Interviewer: The target is a barnase inhibitor from Betaproteobacteria.

Target sequence: MKTVTLDGAAVKDEPSFHAECQRVFGFPTFYGGNMSAWVDCMGYLDEPDAGMSAVSVQLGEILVLEVKSADAFKSAAPSLWLAFLECVAFVNWRRVEAGARPILAVSAYA

Starting minibinder: GHIAQVVLVDKDGNMETYDVDSDDLEEFVEDFLEENVDDDDDVEIEEIETKYGKLYIITIDGKLYAYLQIVI

All structures and binding outcomes here are computed predictions, not laboratory measurements.

What does the first step, Gln5Glu/Ile48Val, do?

Designer: It is predicted to bind worse, so the start remains the working design. On binder strand 1, Glu5 adds a salt bridge to target Lys74, and on strand 3, Val48 adds contact with target Met1. However, binder Thr17 loses its hydrogen bond to target Glu86, which may outweigh both.

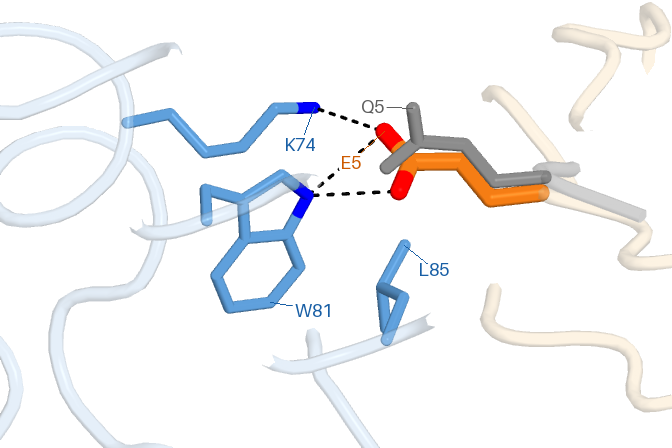
Gln5Glu, with the old side chain gray, the new one orange, and target Lys74, Trp81 and Leu85 blue. Only one of the repeated predictions is pictured each time, with dashes for its possible hydrogen bonds; the description keeps to bonds found in a majority of the models.

Interviewer: What about Gln5Ser/Glu27Gln/Val43Tyr/Tyr52His?

Designer: That ranks better and becomes the working design. Ser5 gives up the hydrogen bond to target Trp81, and loop residue His52 keeps only target Tyr109, letting go of Glu66, Ser107 and Ala108. Binder positions 27 and 43 make no lasting contact. These losses don't explain the gain.

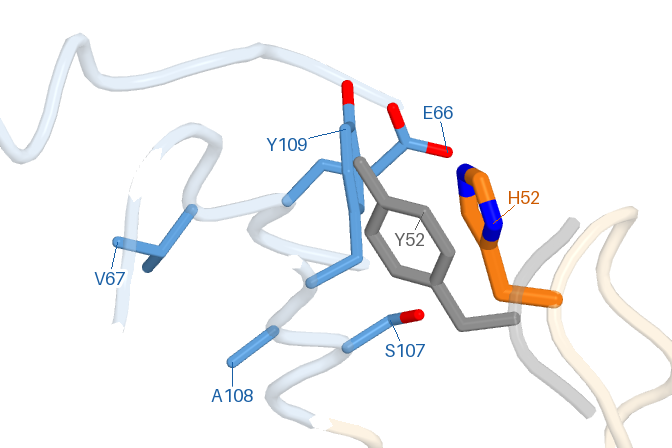
Tyr52His beside target Glu66, Ser107, Ala108 and Tyr109.

Interviewer: And Ser5Lys/Thr50Arg/Ile57Phe/Leu64Tyr?

Designer: It ranks far worse, with no reliable placement on the target. Beforehand, Ile57 on strand 4 rests against target Pro102, and Leu64 on strand 5 against target Asn92 and Trp93. Every replacement is larger, so crowding is plausible.

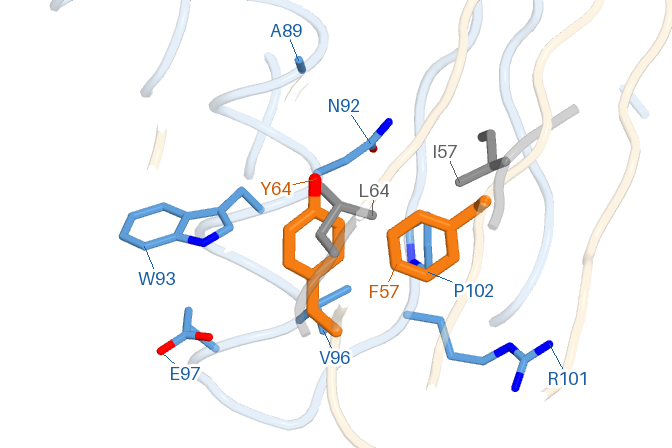
Ile57Phe/Leu64Tyr overlaid on the earlier pose, near target Asn92, Trp93 and Pro102.

Interviewer: How does Met15Val/Glu44Lys/Leu64Met/Ile72Leu fare?

Designer: The modelled interaction gets much weaker. On strand 2, the shorter Val15 no longer reaches target Ala89 and Phe90. Lys44 replaces a salt bridge to target Arg101 with a like charge, Met64 leaves the interface, and terminal Leu72 only grazes target Ala110. Lost packing and repulsion probably combine.

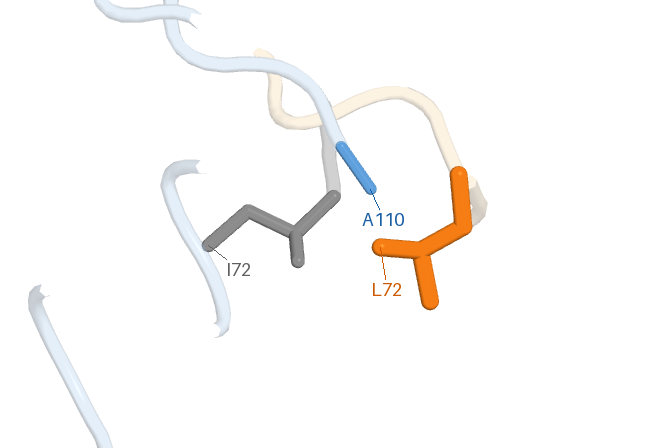
Ile72Leu near target Ala110, with the old binder overlaid on the new pose.

Interviewer: What comes of Glu44Asp/Ile48Met/Gly62Leu/Leu64Trp?

Designer: It underperforms in silico. Met48 adds target Met1 to its contact with Ile62, but Asp44 loses target Arg101, and loop residue Leu62 finds no partner. Trp64 trades target Asn92 and Trp93 for Glu97, perhaps a poorer match for a large aromatic ring.

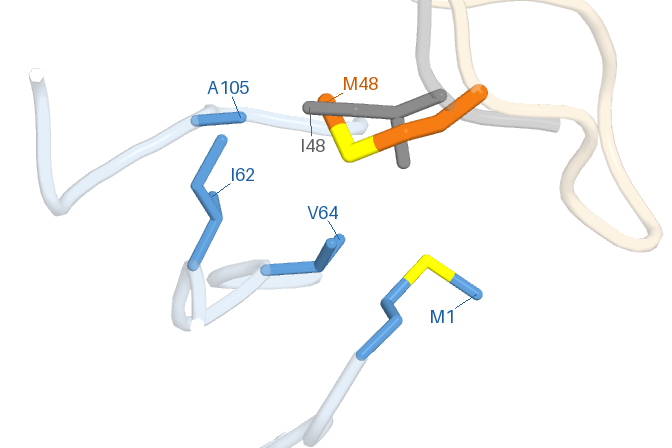
Ile48Met among target Met1, Ile62, Val64 and Ala105.

Interviewer: And Glu44Trp/Thr50Asn?

Designer: This pair is predicted to bind worse. The binder shifts, and Asn50 on strand 3 settles against target Met1 and Ala105. Trp44 loses the bridge to target Arg101 without gaining anything, and binder Glu46 leaves target Ile62. Neither change can be blamed alone.

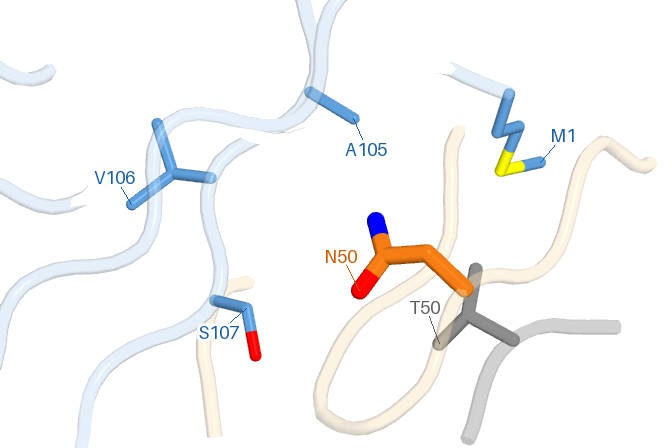
Thr50Asn near target Met1, Ala105 and Ser107, with the old binder overlaid on the new pose.

Interviewer: What does Glu44Gln/Gly62Asn do?

Designer: It ranks about the same, so the working design stays. Neither new residue holds a contact, which removes both the bridge to target Arg101 and Gly62's faint touch on target Val96 and Glu97. That suggests the Glu44 salt bridge is dispensable.

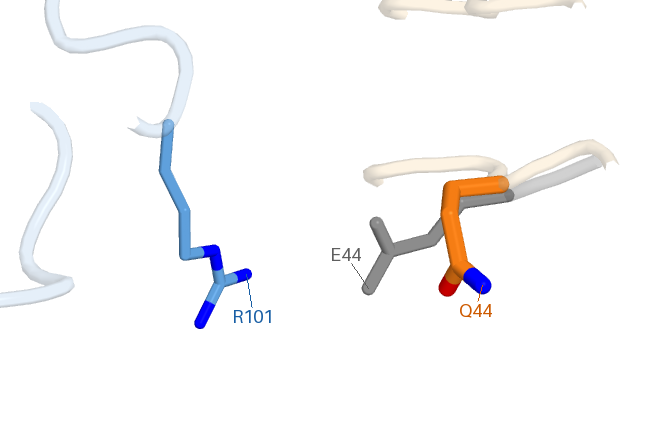
Glu44Gln beside target Arg101.

Interviewer: How about Ile48Trp/His52Leu/Ile57Leu/Leu64Tyr?

Designer: Predicted binding is much worse. Trp48 and Leu57 keep target Ile62 and Pro102, respectively, and Leu52 adds target Ser107, but Tyr64 loses target Asn92 and Trp93. Farther off, binder Val7 leaves target Leu85 and binder Thr17 loses its hydrogen bond, so the added bulk may unsettle the sheet's fit.

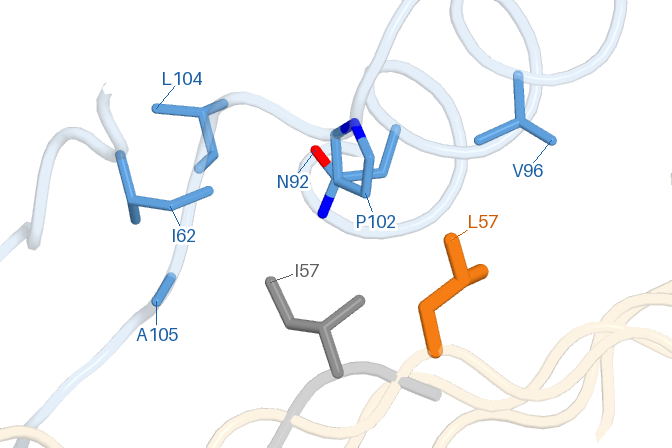
Ile57Leu among target Ile62, Val96 and Pro102.

Interviewer: And Ala4Val/Ile48Phe/Glu49Gln/His52Asn?

Designer: It ranks worse. In a shifted pose, Phe48 spreads over target Met1, Ile62, Val64 and Ala105, and the Asn52 backbone hydrogen-bonds to target Ser107 and Ala108. Val4 and Gln49 stay unengaged, binder Glu44 loses its bridge, and binder Glu46 leaves target Ile62. The contacts don't clearly explain the decline.

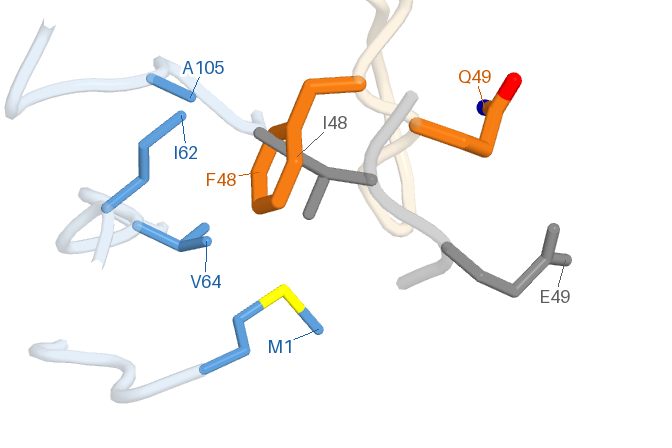
Ile48Phe/Glu49Gln beside target Met1, Ile62, Val64 and Ala105.

Interviewer: What happens with Met15Lys/Gly62Lys/Ile70Trp/Ile72Arg?

Designer: It underperforms badly in silico, and its placement is uncertain. In the working design, Met15 covers target Glu86, Ala89 and Phe90, while Ile70 on strand 5 sits against target Trp81, Leu85 and Ala108. These largely nonpolar patches may not accommodate a charge or a bulky ring.

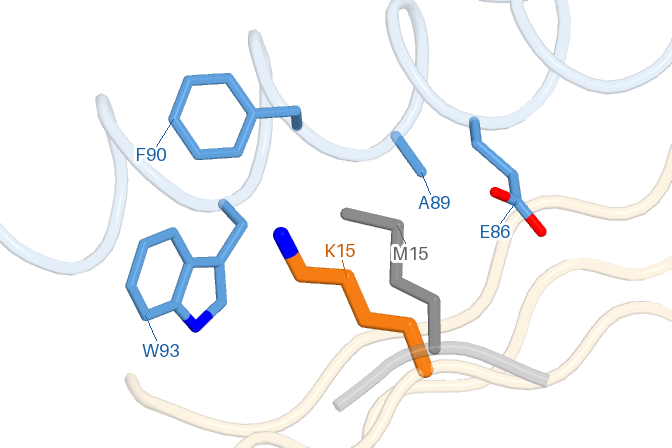
Met15Lys overlaid on the earlier pose, near target Glu86, Ala89 and Phe90.

Interviewer: And Asp19Leu/Glu44Arg/Ile48Pro/Leu68Ala?

Designer: That ranks far worse, without a trustworthy pose. It removes the acids that pair with target Lys74 and Arg101, and trims the leucine lying against target Val88. Proline lacks a backbone hydrogen-bond donor, so it may also distort strand 3.

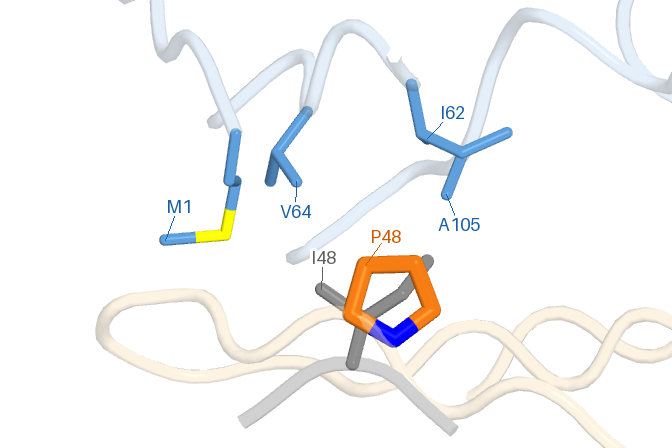
Ile48Pro overlaid on the earlier pose, near target Met1, Ile62 and Ala105.

Interviewer: What about Ile48Val/Ile70His?

Designer: The modelled interaction weakens sharply. Val48 moves from target Ile62 to Ala105, while His70 loses target Trp81 and Leu85 and merely brushes Lys74, Ala108 and Tyr109. A polar ring probably suits that hydrophobic patch poorly, though Val48 may share the blame.

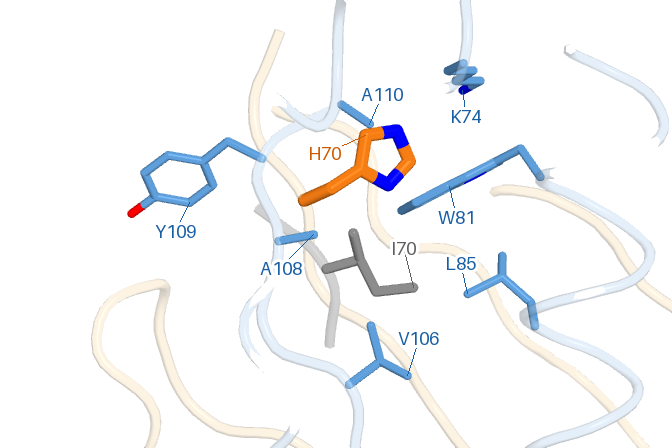
Ile70His among target Lys74, Trp81, Leu85 and Ala108.

Interviewer: How does His52Ile/Leu68Met compare?

Designer: Predicted binding is essentially unchanged, and neither change is kept. Ile52 leans on target Tyr109 as histidine does. Met68 on strand 5 loses target Val88, possibly offset by binder Thr50 and Lys51 settling against target Ser107 and Tyr109.

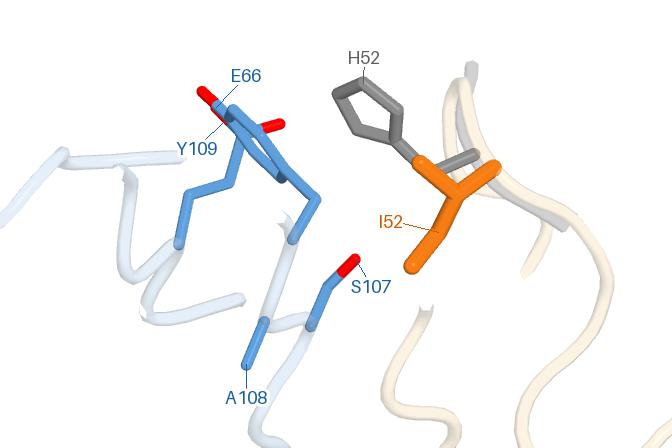
His52Ile beside target Glu66, Ser107 and Tyr109.

Interviewer: And Asp10Ile/Glu44Trp/Gln69Asp/Ile70Trp?

Designer: It is predicted to bind far worse, and no dependable complex emerges. Beforehand, Asp10 only skims target Trp93, and Gln69 target Val106 through Ala108. Ile70 is more firmly packed, making its replacement a suspect, though this step doesn't isolate it.

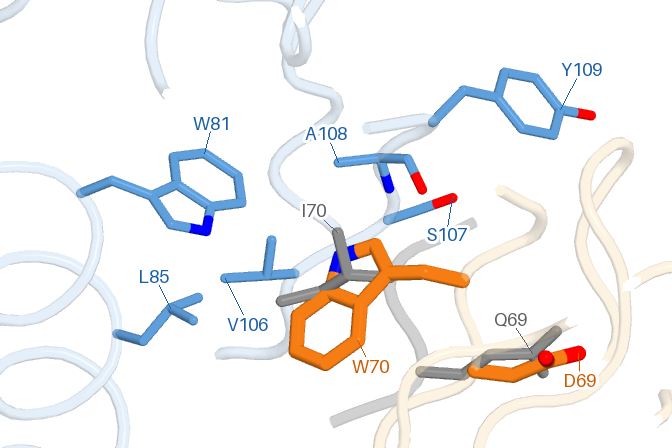
Gln69Asp/Ile70Trp near target Trp81, Leu85, Val106 and Ala108.

Interviewer: What does Glu49Arg/His52Gly/Ile57Phe/Leu68Met give?

Designer: A weaker modelled interaction. Arg49 still grazes target Met1, and Phe57 keeps target Pro102. Gly52 swaps packing against target Tyr109 for a backbone hydrogen bond to Ser107, Met68 loses target Val88, and binder Glu44 loses its bridge. Reduced side-chain packing at the changed sites may contribute.

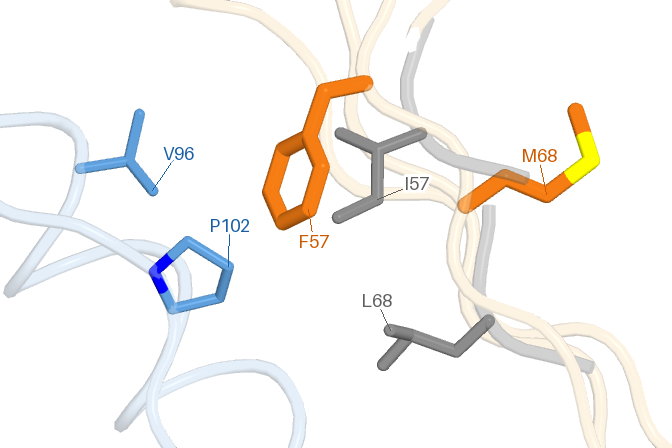
Ile57Phe/Leu68Met with target Val96 and Pro102, the old binder overlaid on the new pose.

Interviewer: And Val7Tyr/Ile57Ala?

Designer: It ranks far worse and cannot be placed reliably. Val7 on strand 1 fits against Leu85 and Ala89 of the target helix, where tyrosine may be too large. Alanine at 57 would also offer target Pro102 less surface.

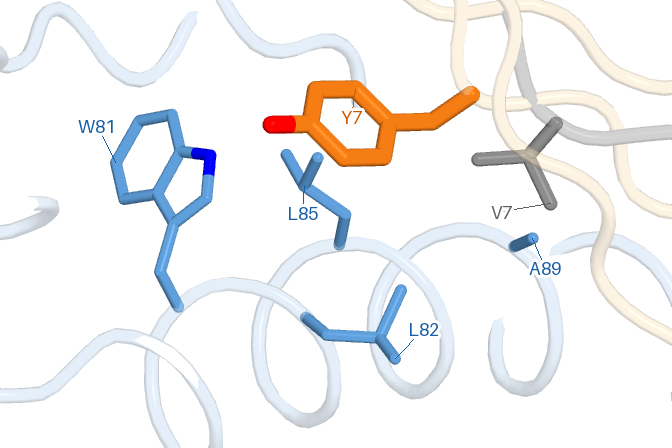
Val7Tyr overlaid on the earlier pose, near target Trp81, Leu85 and Ala89.

Interviewer: What about Thr50Val/Lys51Glu?

Designer: It outperforms the working design in silico and replaces it. Where threonine skims target Val64 and Ser107, Val50 nestles against Met1 and Ala105. The pose shifts, bringing binder Leu55 onto target Pro102, and binder Ile57 and Leu64 onto target Val96. This nonpolar packing may outweigh losing the Glu44 bridge and contacts with target Ile62, and placing loop residue Glu51 near the like-charged target Glu66. Asn50 reaches the same patch in an earlier, lower-ranked design, so that contact alone is no guarantee.

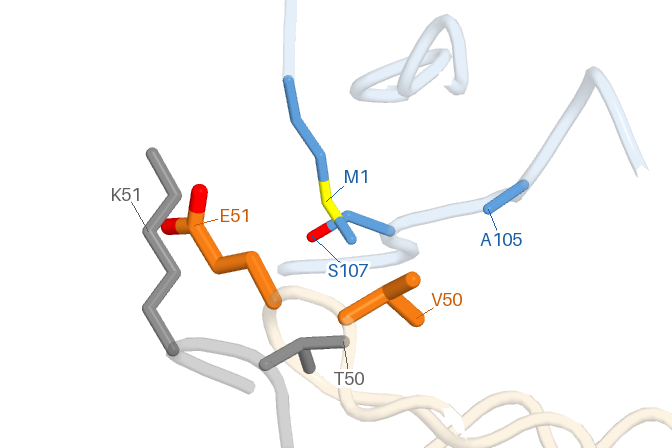
Thr50Val/Lys51Glu near target Met1, Ala105 and Ser107, with the old binder overlaid on the new pose.

Interviewer: Which design is best overall?

Designer: The one carrying Gln5Ser/Glu27Gln/Val43Tyr/Thr50Val/Lys51Glu/Tyr52His, which is predicted to bind far better than the start, with a confidently modelled interface.

Final sequence: GHIASVVLVDKDGNMETYDVDSDDLEQFVEDFLEENVDDDDDYEIEEIEVEHGKLYIITIDGKLYAYLQIVI

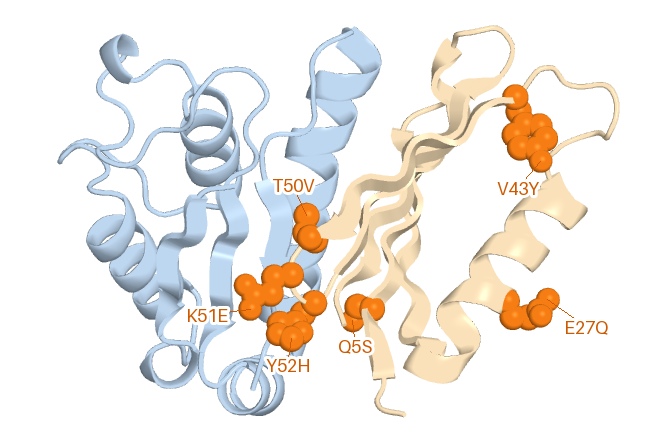
The final complex, with the target pale blue, the binder pale orange, and side chains that differ from the start as orange spheres.

Interviewer: What does this target want from a binder?

Designer: The predictions favor a sheet of mostly moderate-sized nonpolar side chains. Binder Val7, Val9, Met15, Tyr67 and Val71 cover the target helix from Leu85 to Trp93. Binder Ile48, Leu55, Ile57 and Leu64 gather around target Val96 and Pro102, while Val50 meets target Met1 and Ala105.

Polar partners complete the fit: binder Thr17 with target Glu86, binder Glu46 with target Arg101, binder Tyr67 with target Asn92, and binder Gln69 with the helix backbone. Position 44 appears to tolerate glutamine, and position 52 isoleucine.

The predictions disfavor designs with large aromatics at binder positions 7, 57 or 64, a positive charge at 44, or replacements for Met15, Ile48 or Ile70. Each of those comes alongside other changes, so its individual cost remains an inference.